# Variants of a nanobody against a helix and loop surface of an exonuclease

The nanobody covered a patch of the exonuclease formed by a helix bearing acidic and hydrophobic side chains, the loop following it, and a segment much later in the chain. All structures and binding effects described here were computed, and none was measured experimentally.

Target sequence: MSKENYKFRCRASALGKIMGVRGLGKTGQGYVEEWLKEQIYGVRKEFTSKYTDKGNTNEDIAIDMAAASINEPMLLKNDEWFENDYIHGTPDVVLPKMIIDVKCSWDAFSFPLFEKDLPNKDYYWQLQAYMWLTGKSKGKVVYCLTETDHDNPQYKGVPNEKKVKVFDVAYDESAIEKIKERVNECNEYLKQLTNGN

Starting nanobody: EVQLVESGGGLVQPGRSLTLSCAASGFTISYHLMGWYRQAPGKQRELVAAIILDITYYADSVKGRFTISRDNAKNSIYLQMNSLRPEDTALYYCAALSNRERVIYWGQGTQVTVSS

The predicted pose of the binder on its target:
Amino acid sequence: MSKENYKFRCRASALGKIMGVRGLGKTGQGYVEEWLKEQIYGVRKEFTSKYTDKGNTNEDIAIDMAAASINEPMLLKNDEWFENDYIHGTPDVVLPKMIIDVKCSWDAFSFPLFEKDLPNKDYYWQLQAYMWLTGKSKGKVVYCLTETDHDNPQYKGVPNEKKVKVFDVAYDESAIEKIKERVNECNEYLKQLTNGN
Amino acid sequence: EVQLVESGGGLVQPGRSLTLSCAASGFTISYHLMGWYRQAPGKQRELVAAIILDITYYADSVKGRFTISRDNAKNSIYLQMNSLRPEDTALYYCAALSNRERVIYWGQGTQVTVSS
Repeated sequence: MSKENYKFRCRASALGKIMGVRGLGKTGQGYVEEWLKEQIYGVRKEFTSKYTDKGNTNEDIAIDMAAASINEPMLLKNDEWFENDYIHGTPDVVLPKMIIDVKCSWDAFSFPLFEKDLPNKDYYWQLQAYMWLTGKSKGKVVYCLTETDHDNPQYKGVPNEKKVKVFDVAYDESAIEKIKERVNECNEYLKQLTNGN
Repeated sequence: EVQLVESGGGLVQPGRSLTLSCAASGFTISYHLMGWYRQAPGKQRELVAAIILDITYYADSVKGRFTISRDNAKNSIYLQMNSLRPEDTALYYCAALSNRERVIYWGQGTQVTVSS
């Protein structure tokens, strides 16, 4: 059938699923399989994460916190979708010289106050993908610690530097080559799935 | 209906201080990016200060002299203006801002005149 000629392109936010150190692995293969089922059956997998109103409401707040903290108070959220032959995504903020990706911390204990380097490798891959897609050579991952309850603020009086944490990331061509190789591996696996029927 | 109502403007001598107030009604300011803009005669409106939660921004021309603050219980923001200069003379506007659009709501403005 015509759908047997599927071509996988990875969503930038999901690169961590396929970029395992030792190869595609069970996690990466499982992600490709889920993607293929979505194509075959014309459905989307239900979200099983505990997605909350805090996450939705707080994204705009977090972008504004990030903007003020880096002296760019008039940042606008990006709505433009970017793609190439390998990946696609919608970066949070696209500036003339850089990409900014904003992350809401779940709580104070997940906030990376003491980390000197970006602690989450999945966000590293995501940011490299955004820089590749947009042609920018610099990026920032900005963590923001937002309030859960507007009327009963938990962090009132806490200094700003303890509620916003910035990690700078430079574009890395070797990371891009690894992404290309892994997406090619995903498509080879996809061919096995569709040709082995 | 949404309103932003500024007050506290007036005529002052150079070196003196003023406090501007902005009371909001028809929406809750708690998690909005709120700001003060100013417009001098014949010039474009410019952002002077902004606040989201406890995080603040100031234009270079006012850093160290102006302080923005927010009181969620009174649904109000303030601009403390110290060491005023003649070039601070302008119509000052309160605004609610959005990262989806630039400004959602404007106040009517309050005049600040700094003159000997």

In the starting model, CDR1 and CDR2 lay against the target helix around Ile61, Asp64 and Met65, and reached His150, Asn160 and Lys163 beyond it. CDR3 spanned the helix and the target loop from Pro73 to Lys77, which the binder's framework also touched.

## 1. Isoleucine 52 to threonine

Changing isoleucine 52 to threonine in CDR2 decreased predicted affinity sharply relative to the start. Ile52 had rested against target Ile61, Asp64 and Met65, whereas the variant could not be placed reliably. A shorter, more polar side chain probably covered this largely hydrophobic helix face poorly.

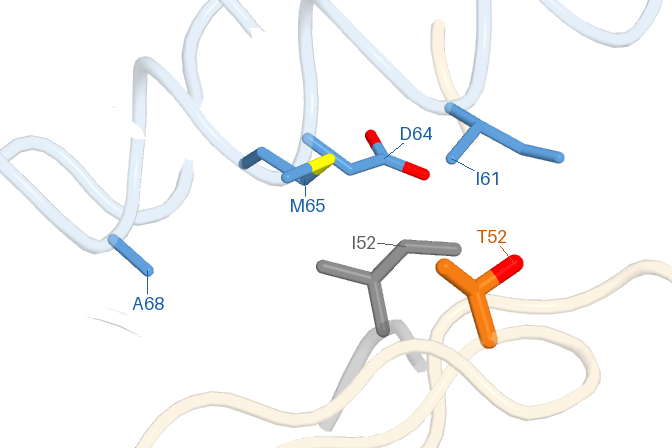
Isoleucine 52 to threonine near target Ile61, Asp64 and Met65, with the old side chain gray, the new one orange and target residues blue. Here and below, any dashes link polar atoms that lie close in one sampled model; the text goes by what most predictions agree on, which may be fewer bonds.

## 2. Aspartate 54 to glutamate and tyrosine 57 to glutamine

Two CDR2 edits, aspartate 54 to glutamate and tyrosine 57 to glutamine, gave a poorer predicted binder than the start. Glu54 kept the salt bridge to target Lys163 and added contact with Lys156. Gln57 exchanged the tyrosine's packing against target Pro73 for contacts with Ala68 and Asn71, including a hydrogen bond to the latter. Losing the ring may have mattered, but neither edit was tested alone.

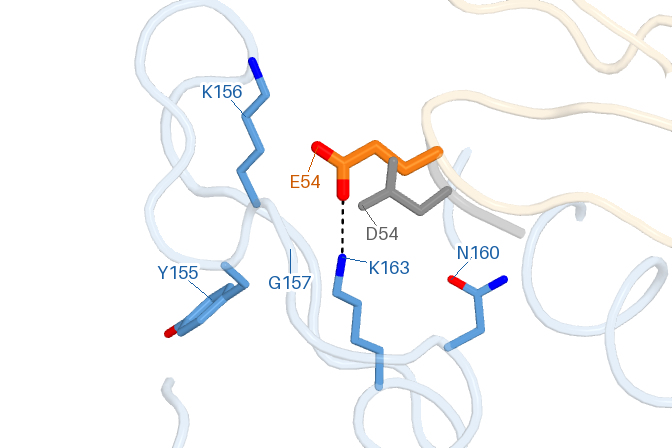
Aspartate 54 to glutamate, with target Lys156, Asn160 and Lys163.

## 3. Leucine 33 to tyrosine and glutamate 101 to glycine

Leucine 33 to tyrosine in CDR1, with glutamate 101 to glycine in CDR3, was predicted to be strongly deleterious. In the starting design, Leu33 lay against target Asp64 and Glu101 only grazed Leu76; the variant yielded no dependable complex. Crowding by the ring or a more flexible CDR3 could have been responsible.

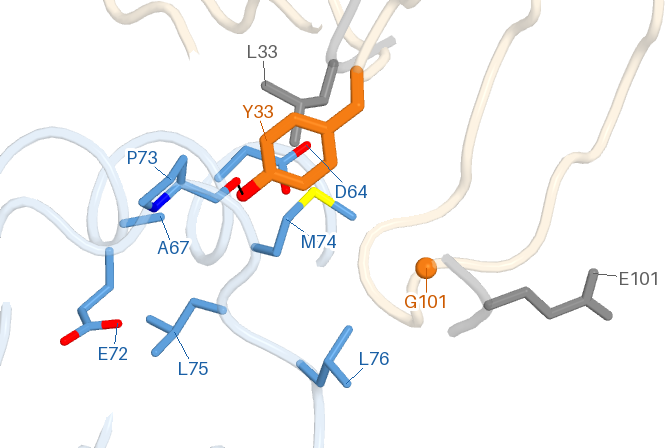
Leucine 33 to tyrosine and glutamate 101 to glycine, with target Asp64, Met74 and Leu76.

## 4. Arginine 102 to valine

The predicted effect of arginine 102 to valine in CDR3 was large and negative. Arg102 had leaned on target Met74, and with valine the binding mode became uncertain. That contact hardly explained so large a loss, although valine lacks both the reach and the charge of arginine.

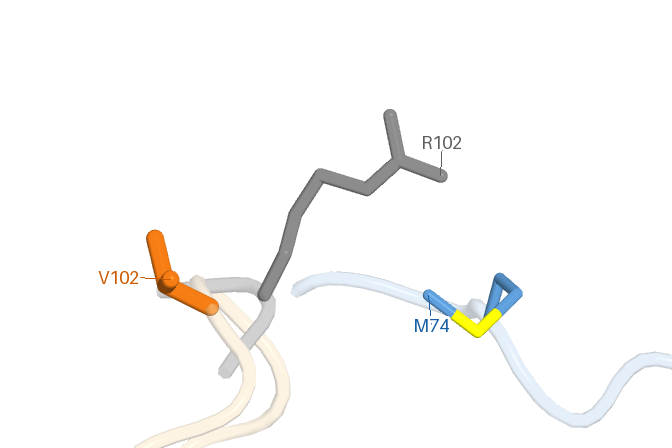
Arginine 102 to valine beside target Met74.

## 5. Asparagine 99 to phenylalanine

Editing asparagine 99 to phenylalanine in CDR3 produced a far poorer predicted binder than the start. Asn99 had touched target Ile63 and hydrogen bonded to Asp64 and the backbones of Asp60 and Lys77. No convincing orientation emerged for the variant, plausibly because a phenyl ring cannot supply an amide's hydrogen bonds.

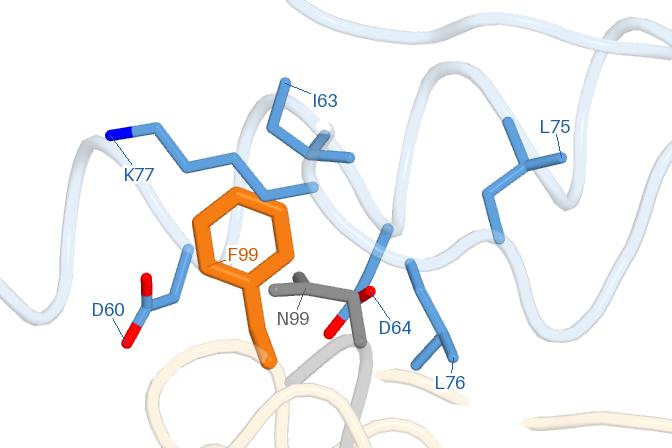
Asparagine 99 to phenylalanine among target Asp60, Ile63, Asp64 and Lys77.

## 6. Aspartate 54 to arginine

Predicted affinity decreased greatly on changing aspartate 54 to arginine. The aspartate had formed a salt bridge with target Lys163, while the variant had no well-defined placement. Reversing the charge presumably turned attraction into repulsion.

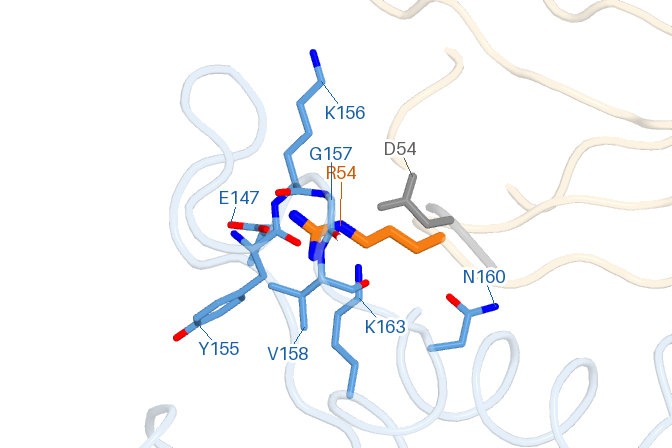
Aspartate 54 to arginine, superimposed on the earlier design's pose, with target Lys156 and Lys163.

## 7. Isoleucine 55 to serine

In CDR2, isoleucine 55 to serine was predicted to be deleterious. Ile55 had covered target Met65, Ala68 and Asn160, and the serine complex was too uncertain to interpret. A small hydroxyl side chain probably could not replace that nonpolar surface, and the start remained the best design so far.

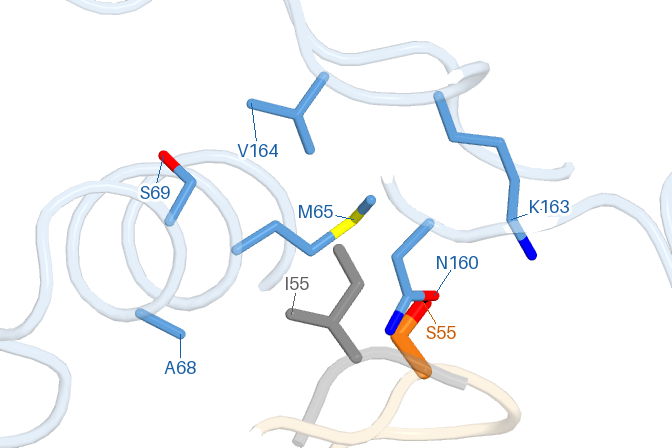
Isoleucine 55 to serine, with target Met65, Ala68 and Asn160.

## 8. Threonine 56 to valine and leucine 97 to isoleucine

Threonine 56 to valine in CDR2 and leucine 97 to isoleucine in CDR3 were together predicted to be about neutral, and were not retained. Position 56 stayed peripheral, and position 97 still met target Met74. The binder shifted, gaining hydrogen bonds such as that from Tyr31 to target Asp151, while Asn99 lost its contacts with target Asp60 and Ile63. These changes may have offset one another.

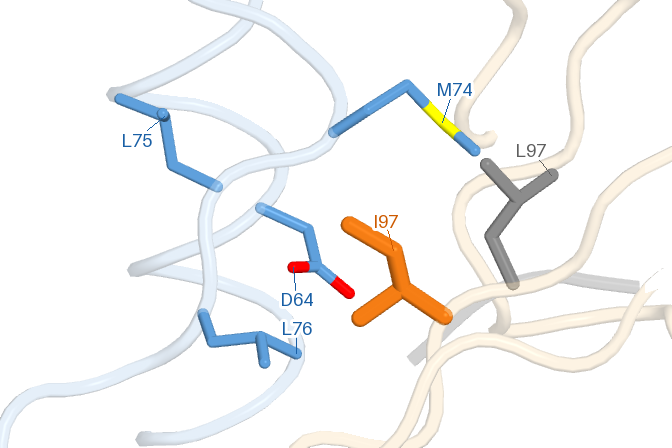
Leucine 97 to isoleucine, with target Met74, Leu75 and Leu76.

## 9. Aspartate 54 to leucine

Aspartate 54 to leucine gave a much poorer predicted binder than the start. Leucine could not replace the salt bridge to target Lys163, and the model settled on no trustworthy arrangement. Since an uncharged residue also fared badly, the acid itself appeared valuable, beyond simply avoiding repulsion.

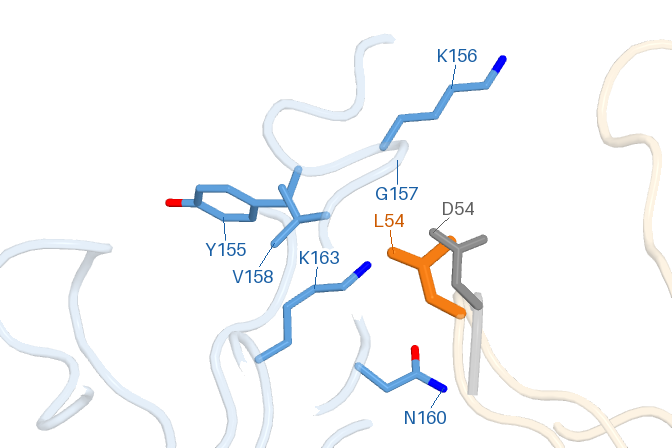
Aspartate 54 to leucine, overlaid on the earlier design's pose, with target Lys156, Asn160 and Lys163.

## 10. Arginine 100 to lysine

With arginine 100 to lysine in CDR3, predicted affinity increased, and this became the best design so far. Arg100 had paired with target Asp60 but also pressed against the similarly charged Lys77. Lysine kept the salt bridge without that close approach, which probably eased repulsion. Elsewhere, binder Tyr57 gained contact with target Asn71, and binder Arg102 with Leu76.

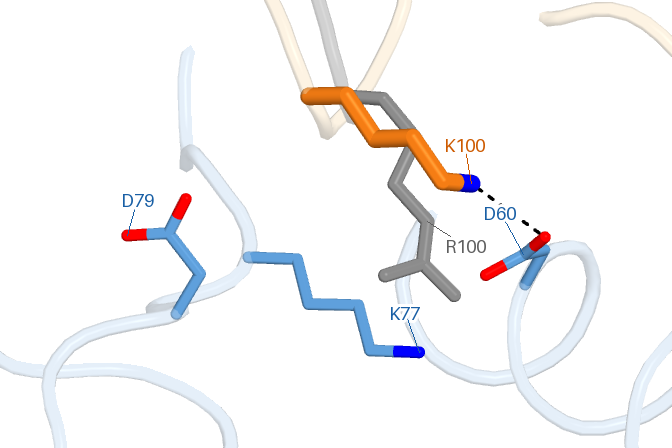
Arginine 100 to lysine, with target Asp60, Lys77 and Asp79.

## 11. Asparagine 99 to glutamine

Added to the Lys100 design, asparagine 99 to glutamine was predicted to be beneficial and was carried forward. Gln99 still hydrogen bonded to target Asp64 and the Lys77 backbone, but bonded to the backbone of Leu75 in place of Asp60 and also lay against Leu76. The longer amide seemed to bridge helix and loop better. Binder Lys100 lost its salt bridge, suggesting that this pairing was dispensable, and Arg102 moved from target Met74 and Leu76 toward Lys77.

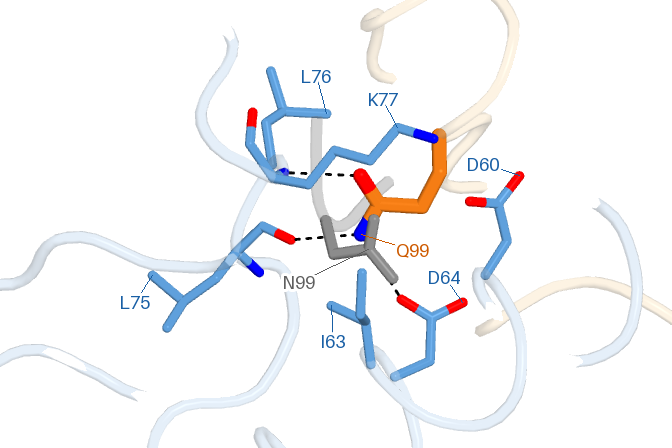
Asparagine 99 to glutamine, with the old binder superimposed on the new pose, near target Asp64, Leu75 and Lys77.

## 12. Isoleucine 52 to valine and leucine 97 to tyrosine

Combining isoleucine 52 to valine with leucine 97 to tyrosine had a negative predicted effect relative to the best design so far. Val52 retained target Asp64 and Met65 but no longer reached Ile61. Tyr97 only brushed target Met74, Leu75 and Leu76, where leucine had packed. This design alone could not show which loss mattered.

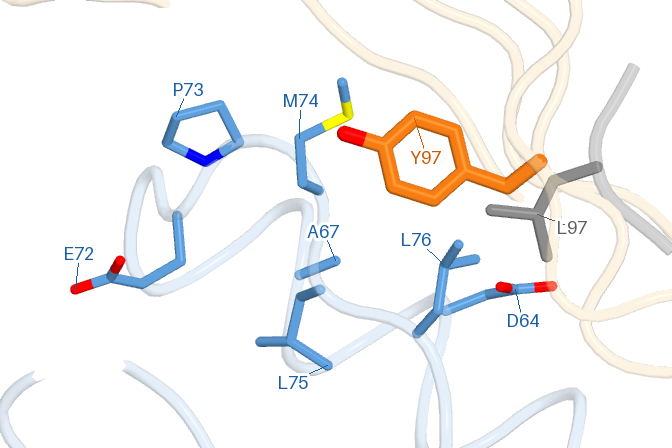
Leucine 97 to tyrosine in the Val52 variant, with target Asp64 and Pro73 through Leu76.

## 13. Arginine 102 to glutamate

Arginine 102 to glutamate caused a large decrease in predicted affinity. In the best design so far, Arg102 formed a salt bridge with target Asp79 and a hydrogen bond to the Lys77 backbone, despite that lysine's nearby charge. The variant could not be positioned with confidence. Glutamate cannot donate that hydrogen bond and would probably be repelled by Asp79.

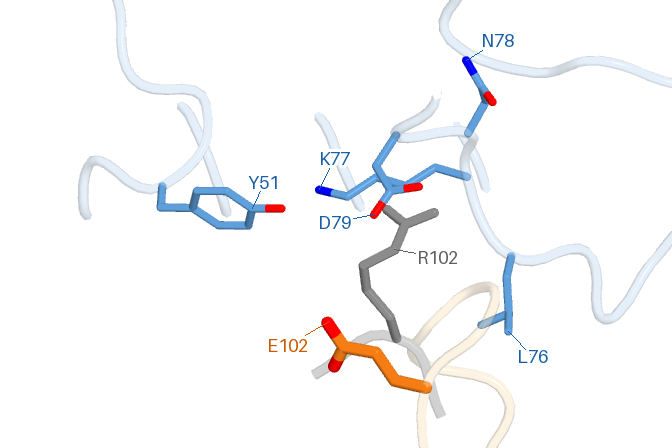
Arginine 102 to glutamate, placed on the earlier design's pose, with target Lys77 and Asp79.

## 14. Leucine 97 to tyrosine

On its own, leucine 97 to tyrosine left predicted affinity essentially unchanged and was not kept. Tyr97 traded packing along target Met74 to Leu76 for contact with Pro73 and a hydrogen bond to its backbone. This tolerance pointed to Val52 as the likelier cause of the loss in design 12, consistent with the result for threonine at that position.

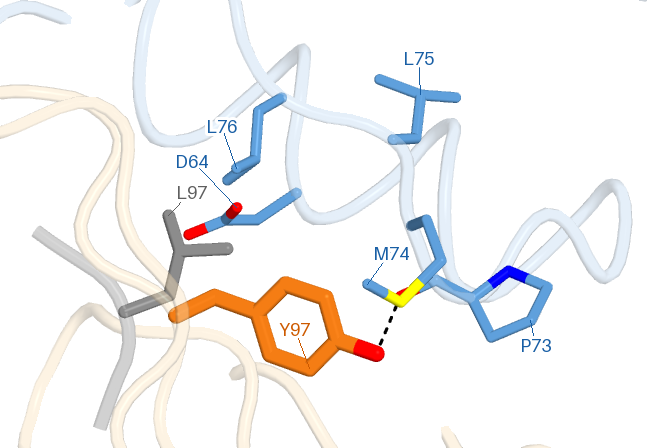
Leucine 97 to tyrosine alone, with target Pro73, Met74 and Leu76.

## 15. Leucine 33 to methionine and isoleucine 104 to glutamine

Leucine 33 to methionine in CDR1 and isoleucine 104 to glutamine in CDR3 made a better predicted binder than the best design so far, and both were kept. Met33 preserved contacts with target Asp64 and Met74 and extended to Pro73. Gln104 still lay against target Met74 and added a hydrogen bond to its backbone. Either edit could have helped engage the loop, as their contributions were not separated.

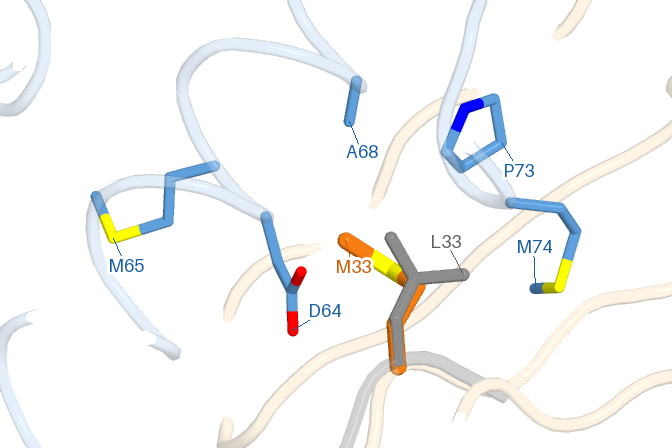
Leucine 33 to methionine, with target Asp64, Pro73 and Met74.

## The final design and the preferences of the target

Design 15 ranked highest overall and was a far better predicted binder than the start. It carried leucine 33 to methionine, asparagine 99 to glutamine, arginine 100 to lysine and isoleucine 104 to glutamine, and its interface was modelled with confidence.

Final nanobody: EVQLVESGGGLVQPGRSLTLSCAASGFTISYHMMGWYRQAPGKQRELVAAIILDITYYADSVKGRFTISRDNAKNSIYLQMNSLRPEDTALYYCAALSQKERVQYWGQGTQVTVSS

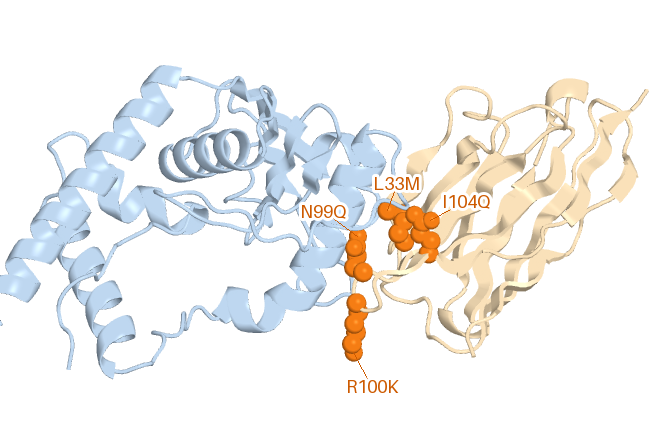
The final complex, with the target pale blue, the binder pale orange and side chains differing from the start as orange spheres.

In CDR2, the predictions favored full-sized aliphatic side chains at binder positions 52 and 55, over the target helix around Met65, and an acid at 54 facing Lys163. In CDR3, they favored an amide at 99, preferably glutamine, linking target Asp64 to the loop backbone, along with lysine over arginine at 100 and arginine at 102 near target Asp79. Binder Met33 and Gln104 were favored as a pair around target Pro73 and Met74, while position 97 accepted different shapes.

The predictions argued against smaller or polar residues at 52 and 55, removing or reversing the charge at 54 or 102, and replacing the amide at 99 with a nonpolar ring.